# Mutating a minibinder against a Eubacterium DUF6591 domain-containing protein

The target is a DUF6591 domain-containing protein from Eubacterium.

Target sequence: MEFSEKTASIKFPHDSVKSNSEVMKLSSNVDNYCEIYKELAELIGETNTKRIWSYYRGLSVQFPQRLYSKEFTRKFIAKNLDTMKPKEMAKYLNLTERRVRQIAKDVKEMMDGYEEFFNEYVDFMKNYKSSDNILGMVADYGKYMNSYLSMMKKFEAIDKDELSTADAAYYVEVSGRILKKLAEIAQ

Starting binder: MSEEEEKIKEKIDELIEALEELLEEVEEKLEEEIRSKRPGSGNKIVKLIMLIPGIRFLIRILKKIYKKL

Backbone model:
């Protein structure tokens, strides 16, 4: 059994038009798009929609929820720690205030580990008592040399994109304080 | 490179120069102490020997930071 009463829907567009130019004049090309491409055409226009279709057709694409990369996000937070509140940064980055605070904490923990190591080293050197027990002195010093190797590994792992000018200024400030302490020890 | 980066690089250069001067002073004191053979010089010799890698380590980190800017 066939649906002969379902008659003209197939032929309406084809029968009413004699050329491609006339089809375009009588109906919008966008009206004939699949639903997703209609929505895109309303948002960004037909020309850009066709560019997306041409480039991505047949591909499965997931749009990440976040616009900005993790690298940019970290740099932005590190750069603006002193000048913007976490709420302001979260709004700009389209992140939660909690997430911004966590990233800021991670940045600060790396900086604090640097200062903590050198303060512990300086304290060891300041309080060092001479001893005929050379093996004991070497063992104590060896603990700090192991920490030094671990810290060097952290610094070697820093990518150029992850070190901001604010990070570098902090390391400079701490290093200046450590220099003064080392000079006092050397007297 | 930005004006901020250039200022930081200048500060790093100043710190490295100061640390290299300190390292030279420590090395000179170490040589003097070894030569002196004073009673108790062993204490100072060991302290100066143990100070040198710390200063060199700080210089190495500052140079690495400089290169990453």
């Amino acid at each position: 059994m066939e649906f002969s009463e379902k008659t003209a829907s197939i032929k309406f567009p084809h029968d009413s038009v004699k050329s491609n130019s006339e089809v375009m004049k009588l109906s919008s090309n966008v009206d004939n798009y699949c639903e997703i491409y209609k929505e895109l055409a309303e948002l960004i226009g037909e020309t850009n929609t066709k560019r997306i279709w041409s480039y991505y057709r047949g591909l499965s694409v997931q749009f990440p929820q976040r616009l900005y990369s993790k690298e940019f996000t970290r740099k932005f937070i590190a750069k603006n720690l002193d000048t913007m509140k976490p709420k302001e940064m979260a709004k700009y980055l389209n992140l939660t205030e909690r997430r911004v605070r966590q990233i800021a904490k991670d940045v600060k923990e790396m900086m604090d580990g640097y200062e903590e190591f050198f303060n512990e080293y300086v304290d060891f050197m300041k309080n060092y008592k001479s001893s005929d027990n050379i093996l004991g002195m070497v063992a104590d010093y060896g603990k700090y040399m192991n920490s030094y190797l671990s810290m060097m590994k952290k610094f070697e792992a820093i990518d150029k994109d992850e070190l901001s000018t604010a990070d570098a200024a902090y390391y400079v400030e701490v290093s200046g304080r450590i220099l003064k302490k080392l000079a006092e020890i050397a007297q | 490179m930005s004006e901020e980066e250039e200022k930081i690089k200048e500060k790093i250069d100043e710190l490295i120069e100061a640390l290299e001067e300190l390292l030279e002073e420590v090395e000179e004191k170490l040589e003097e102490e070894i030569r002196s053979k004073r009673p108790g010089s062993g204490n100072k010799i060991v302290k100066l020997i143990m100070l040198i890698p710390g200063i060199r380590f700080l210089i190495r980190i500052l140079k690495k930071i400089y290169k990453k800017l």

All structures and binding effects described here come from computation, and none has been measured.

## The binder's second helix

The first variant combines Val46→Ala, Leu58→Ala and Arg60→Tyr, and predicted affinity decreases sharply. Leu58 rests against target Phe118, Ser175 and Ile178, whereas alanine reaches only Phe118. Ala46 likewise lets go of target Tyr128, and Tyr60 trades a hydrogen bond to target Tyr148 for one to Glu156. Lost nonpolar packing is a likely cost, and the starting binder remains the working design.

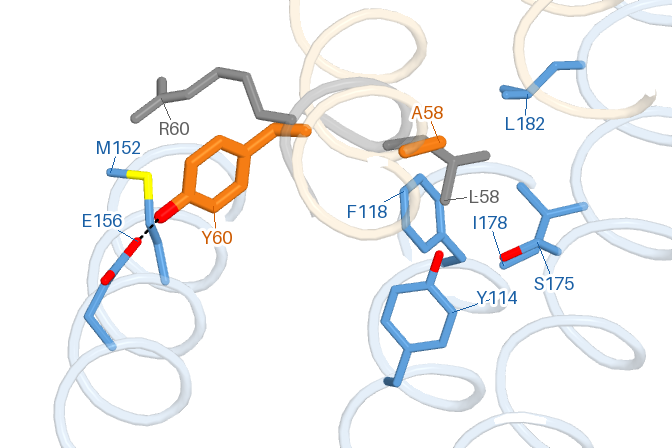
Leu58→Ala and Arg60→Tyr near target Phe118, Met152, Glu156 and Ile178, with old side chains gray, new ones orange and target residues blue. These views use one predicted model apiece and draw its polar contacts as dashes; some don't hold up in repeat predictions, and the text doesn't count them.

With Glu5→Gln, Leu51→Arg and Leu69→Glu, the predicted effect is strongly negative. No reliable bound arrangement emerges, so the new contacts are unknown. Leu51 normally lies against target Ile185 and Ala186, and Leu69 against Ala168. Placing charges on these nonpolar surfaces may be the problem.

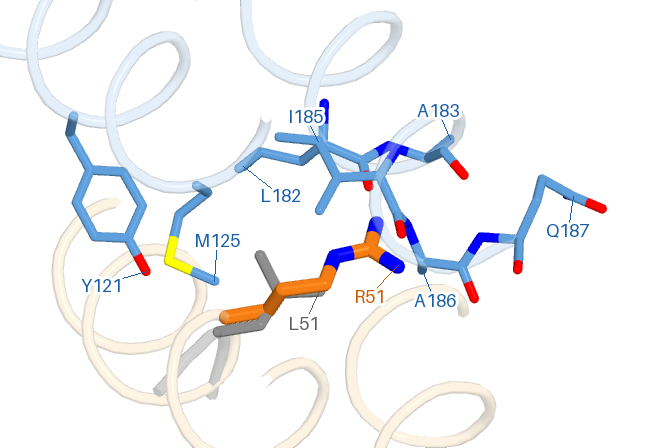
Leu51→Arg, laid onto the earlier design's pose, near target Met125, Ile185 and Ala186.

Glu5→Lys, Pro53→Tyr and Leu58→Tyr bring a large decrease in predicted affinity. Lys5 still meets target Thr165, and Tyr53 only grazes target Tyr141. Tyr58 adds contact with target Leu182 and hydrogen bonds to Ser175, but the binder's Val46, Leu51 and Leu62 lose interactions. The larger ring may be wedging the helix out of place.

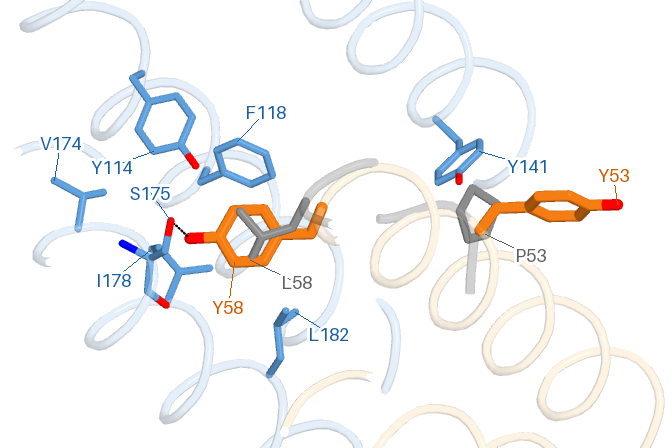
Leu58→Tyr and Pro53→Tyr near target Phe118, Tyr141, Ser175 and Leu182.

## The target's aromatic patch and Ser130 loop

For Asn43→Asp, Gly54→Leu and Phe57→Leu, predicted affinity increases, and this variant becomes the working design. Glycine, which has no side chain, hardly meets the target, while Leu54 settles against target Phe117, Phe118, Tyr121 and Leu182. Leu57 keeps the phenylalanine's partners except target Met151. Asp43 turns a simple contact with target Ser130 into hydrogen bonds to its backbone and side chain. Filling the space at 54 is a plausible source of the gain, though the mutations are not tested separately.

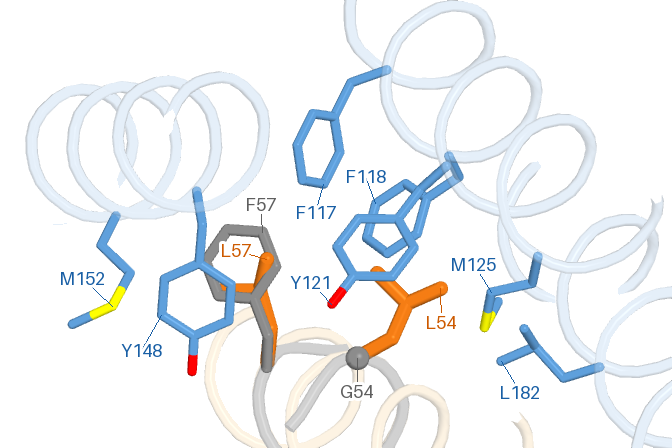
Phe57→Leu and Gly54→Leu among target Phe117, Phe118, Tyr121, Tyr148 and Leu182.

Leu15→Ser, Met50→Val and Leu57→Val have a strongly negative predicted effect. The long, flexible Met50 spans target Phe124, Met125, Tyr128 and Tyr141, but valine touches only Tyr121. Val57 falls short of target Phe117 and Phe118, and Ser15 only brushes target Val172. The shorter side chains probably leave hydrophobic surface unfilled.

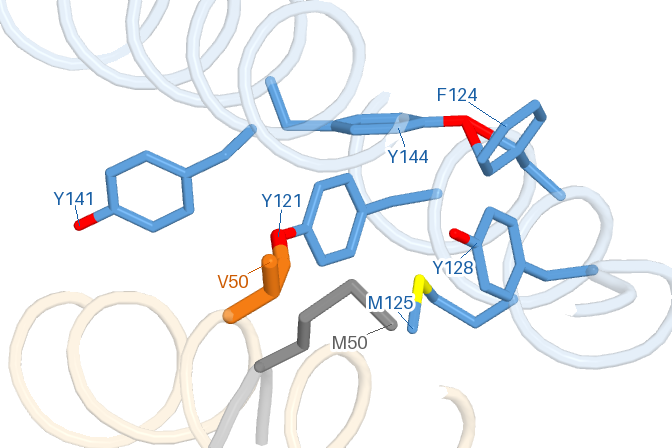
Met50→Val near target Tyr121, Phe124, Met125, Tyr128 and Tyr141.

Predicted affinity decreases with Leu22→Phe, Pro53→Trp and Leu57→Phe. Phe22 adds target Ala186, Phe57 regains target Met151, and Trp53 sits on target Met145 where proline met Tyr148. Meanwhile, the binder's Met50 slips off target Tyr128. With Leu54 now present, there may be too little room for large rings nearby.

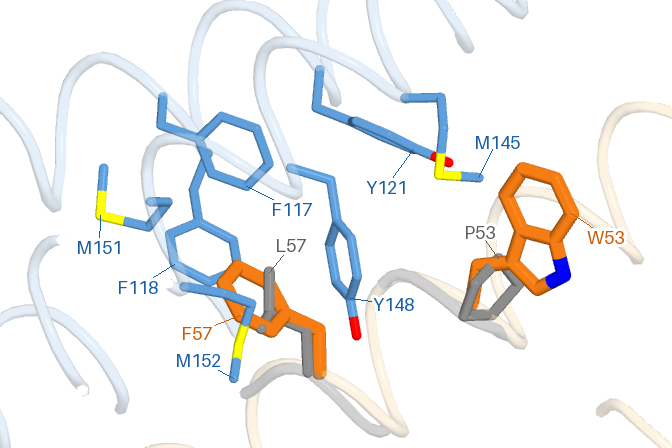
Leu57→Phe and Pro53→Trp near target Phe117, Met145, Tyr148 and Met151.

The next variant carries Leu54→Val, Leu58→Gln and Lys64→Met, and its predicted effect is negative. Val54 no longer reaches target Phe117. Gln58 hydrogen-bonds to target Tyr114 but leaves Phe118 and Ser175, while Met64 exchanges target Phe155 for Met152. A polar amide seems a poor substitute for leucine in such nonpolar surroundings.

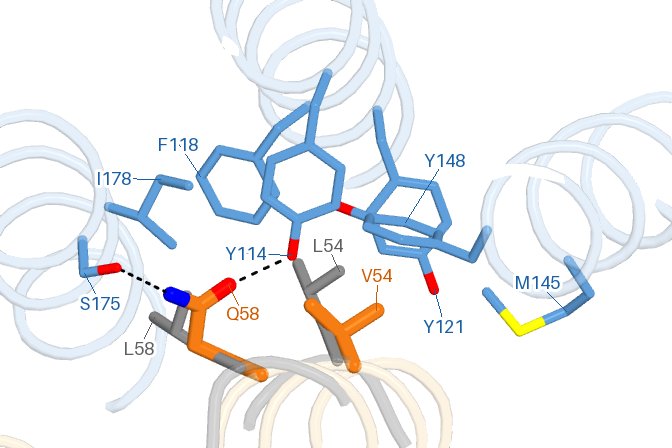
Leu58→Gln and Leu54→Val near target Tyr114, Phe118, Tyr121 and Ile178.

Lys29→Gln, Leu57→Pro and Arg60→Lys decrease predicted affinity steeply. Of leucine's partners, Pro57 keeps only target Tyr148, and proline can also distort a helix because it lacks a backbone NH. Lys60 retains neither arginine's packing on target Met152 nor its salt bridge to Glu156. Gln29 loses the hydrogen bond to the backbone of target Ala186, so each mutation gives something up.

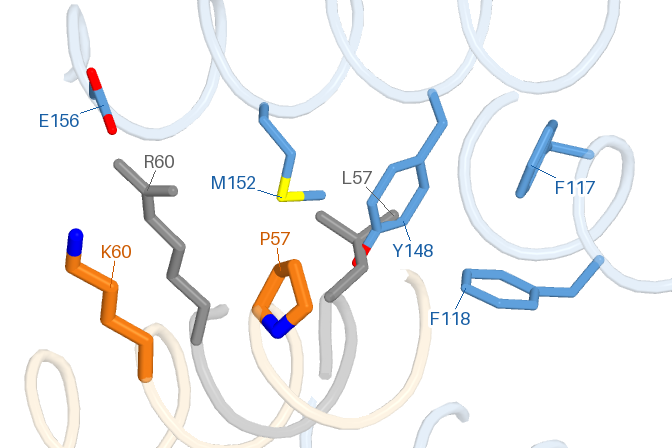
Leu57→Pro and Arg60→Lys near target Phe118, Tyr148, Met152 and Glu156.

After Glu4→Leu, Asp43→Val and Leu51→Ile, predicted affinity decreases. Ile51 keeps leucine's partners, target Met125, Leu182, Ile185 and Ala186. Leu4, however, cannot form the salt bridge to target Lys75, and Val43 leans on target Tyr128 and Lys129 without hydrogen-bonding to Ser130. The lost polar interactions may contribute, as may looser packing along the binder's first helix.

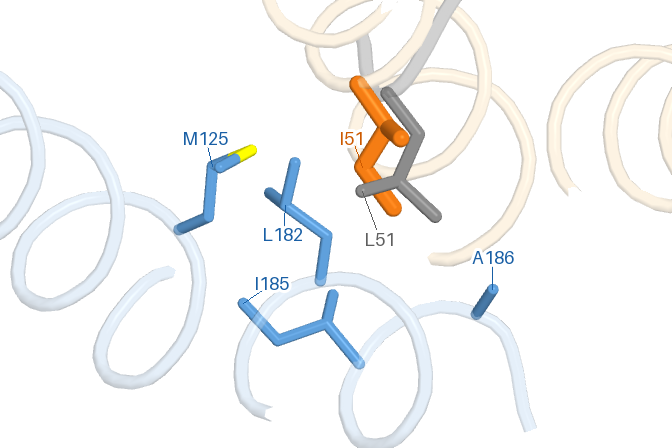
Leu51→Ile beside target Met125, Leu182, Ile185 and Ala186.

## The binder's first helix

Glu4→Asp, Glu5→Ile and Leu48→Asp leave predicted affinity about the same, and the working design is kept. The shorter Asp4 loses target Lys75 and Thr165, while Ile5 removes a negative charge close to target Glu71. Leu48 only skims target Ala186, so it has little to lose. Either the charge changes offset each other or these positions matter little.

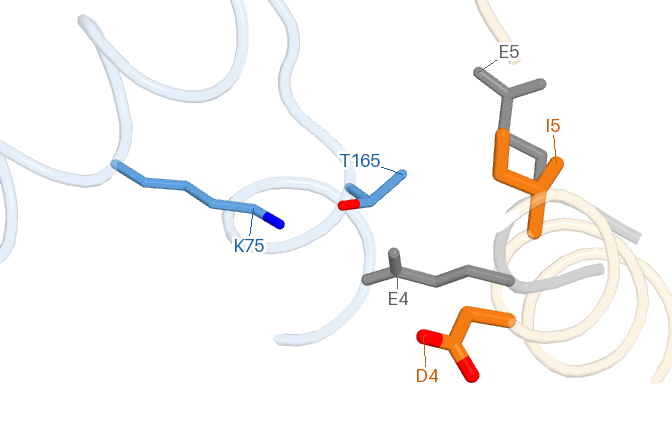
Glu4→Asp and Glu5→Ile near target Lys75 and Thr165.

The predicted effect of Glu5→Trp, Ile8→Met and Leu15→Ala is neutral, so they are not carried forward. Trp5 hydrogen-bonds to target Glu71 and spreads over Ser164, Thr165 and Ala168. Met8 keeps target Ala168 and Ala169 but drops Thr165, and Ala15 largely withdraws from target Val172 and Ser175. Gains and losses may balance, but the result suggests that leucine is not essential at 15.

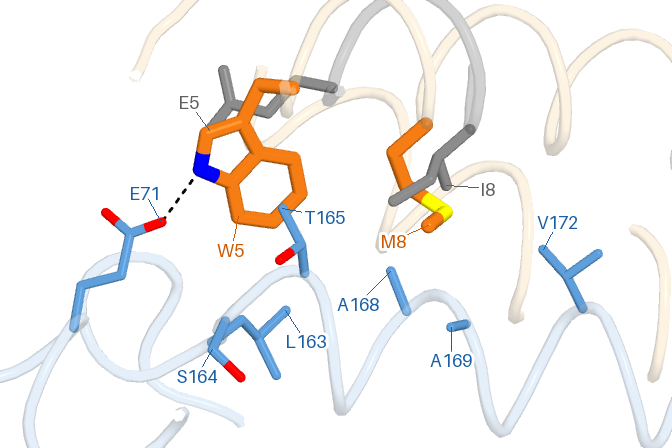
Glu5→Trp and Ile8→Met near target Glu71, Thr165, Ala168 and Ala169.

## The edges of the interface

Glu5→Gln, Pro53→Leu and Arg60→Trp have a positive predicted effect and pass into the working design. Leu53 adds target Met145 to the existing Tyr148 contact and makes a backbone hydrogen bond to that tyrosine. Trp60 gives up the salt bridge but lays its broad ring across target Met152, Phe155 and Glu156. Gln5 removes the like charge near target Glu71. Better nonpolar coverage may explain the increase, although no single mutation can be credited.

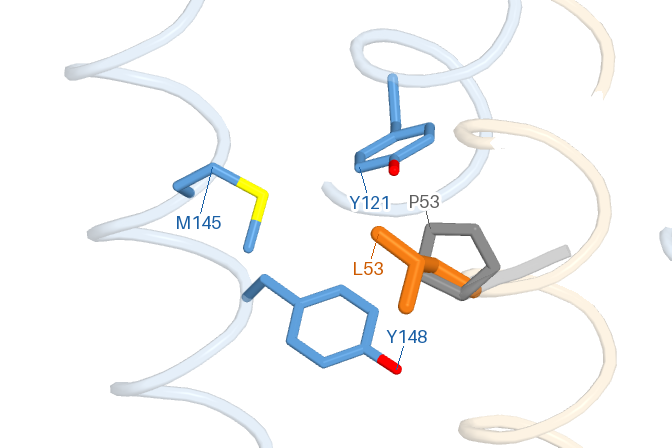
Pro53→Leu near target Tyr121, Met145 and Tyr148.

Predicted affinity holds steady with Lys11→Arg, Asp43→His and Leu51→Gly, which are not kept. Arg11 rests on target Val172 as lysine does. His43 loses the hydrogen bonds to target Ser130, and Gly51 gives up nearly all packing on target Met125, Leu182 and Ala186. The contacts do not explain this tolerance, which cautions against treating Asp43 or Leu51 as indispensable.

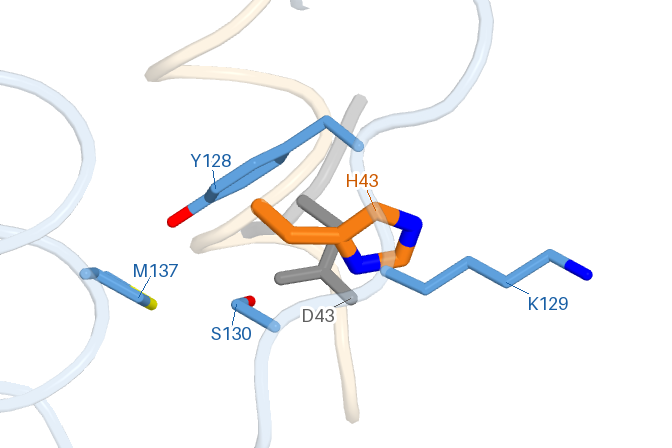
Asp43→His near target Tyr128, Lys129 and Ser130.

Glu3→Pro, Leu19→Ala and Val46→Thr make no clear difference to predicted affinity, and the working design stands. Position 3 has no lasting target contact in either form. Ala19 still reaches target Leu179, and Thr46, shaped much like valine, still meets target Tyr128. Keeping the same partners probably makes these mutations easy to absorb.

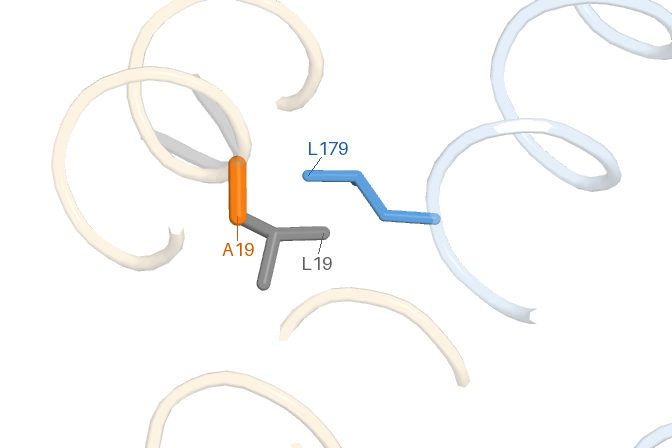
Leu19→Ala beside target Leu179.

## Around target Phe118 and Tyr148

With Glu4→Ser, Leu58→Trp and Trp60→Phe, predicted affinity decreases greatly. Trp58 hydrogen-bonds to target Tyr114 and Ser175 and extends to Leu179 and Leu182. The smaller Phe60 loses target Phe155, and Ser4 only brushes target Thr165. As with tyrosine, a large ring at 58 gains contacts in a variant that fares poorly, which suggests crowding, although the loss at 60 may also count.

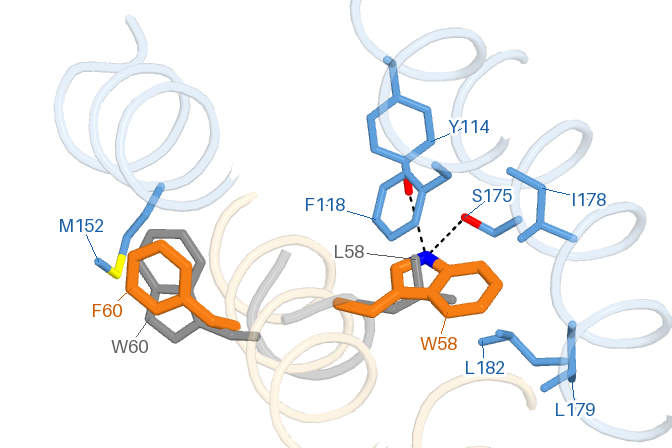
Leu58→Trp and Trp60→Phe near target Tyr114, Met152, Ser175 and Leu182.

Glu20→Asn, Leu53→Ser and Lys63→Arg produce little change in predicted affinity and are set aside. Positions 20 and 63 stay clear of the target before and after. Ser53 loses target Met145 but keeps both the packing and the backbone hydrogen bond with Tyr148. Leucine's extra reach therefore seems dispensable, hinting that the earlier gain owes more to Trp60 or to that backbone bond.

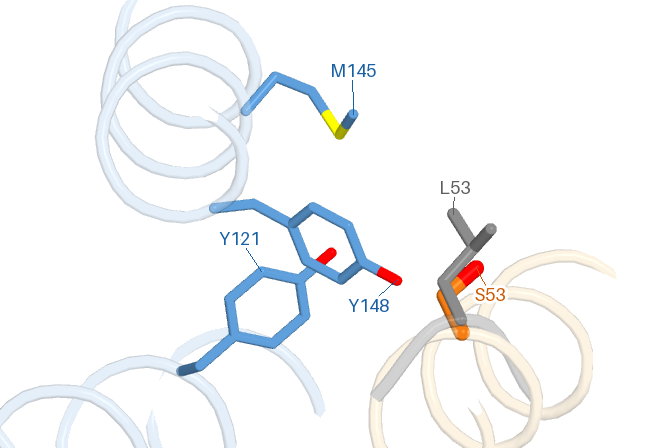
Leu53→Ser near target Tyr121, Met145 and Tyr148.

For Leu22→Arg, Leu54→Ile and Leu58→Ala, the predicted effect is strongly negative. Ile54 keeps target Phe117, Phe118 and Tyr121. Arg22 replaces packing on target Leu182 with a hydrogen bond to its backbone, bringing a charge to a nonpolar patch. Ala58 again loses target Ser175 and Ile178, and the repeat points to an underfilled pocket as a likely cause.

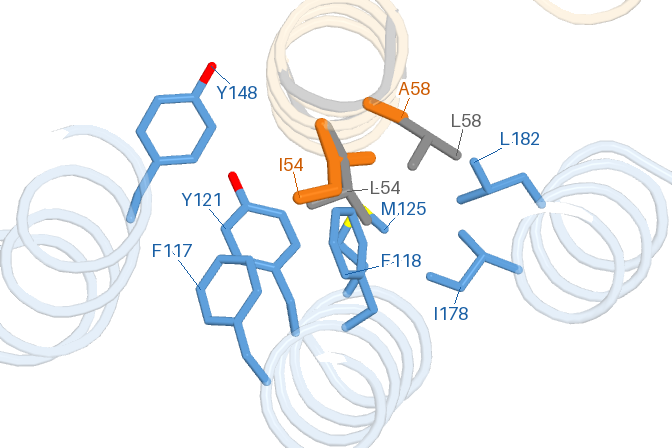
Leu54→Ile and Leu58→Ala among target Phe117, Phe118, Tyr121 and Ile178.

## What the target wants from a binder

The best design overall carries Glu5→Gln, Asn43→Asp, Pro53→Leu, Gly54→Leu, Phe57→Leu and Arg60→Trp. Its predicted affinity is far higher than that of the starting binder, and its interface is modelled with confidence.

Final binder: MSEEQEKIKEKIDELIEALEELLEEVEEKLEEEIRSKRPGSGDKIVKLIMLILLIRLLIWILKKIYKKL

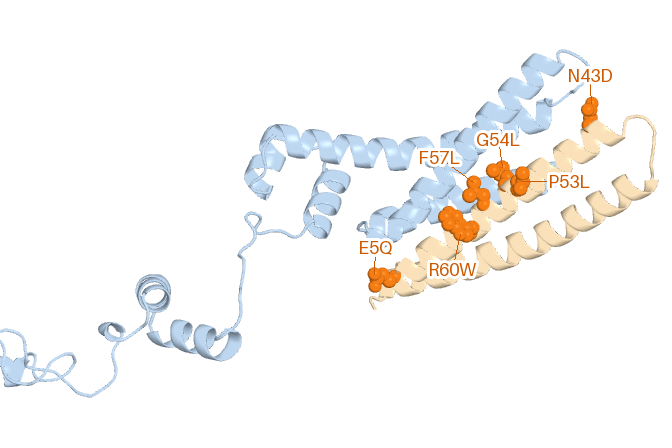
The final complex, with the target pale blue, the binder pale orange and the side chains that differ from the start as orange spheres.

The predictions favor a closely fitted hydrophobic face on the binder's second helix. Leucines at 54 and 57 cover target Phe117 and its aromatic neighbours, while Leu58 fits between target Phe118, Ser175 and Ile178. Every variant that replaces Leu58 has lower predicted affinity, whether the substitute is smaller, larger or polar. A long nonpolar side chain is favored at 50, against target Phe124, Met125, Tyr128 and Tyr141, and tryptophan at 60, over target Met152 and Phe155. The binder's Ile61 and Ile65 extend this face but are untested.

The edges look more forgiving. Leucine or serine suits position 53, Asp43 offers useful but apparently optional hydrogen bonds, and the first helix accepts several changes, including alanine at 15 or 19.

Because the mutations come in groups, each preference is an inference. With that caution, the predictions favor avoiding large rings at binder positions 53 and 58, valine at 50, 54 or 57, proline at 57, and charges at 22, 51 and 69. They favor side chains that match the available space over those that merely add contacts.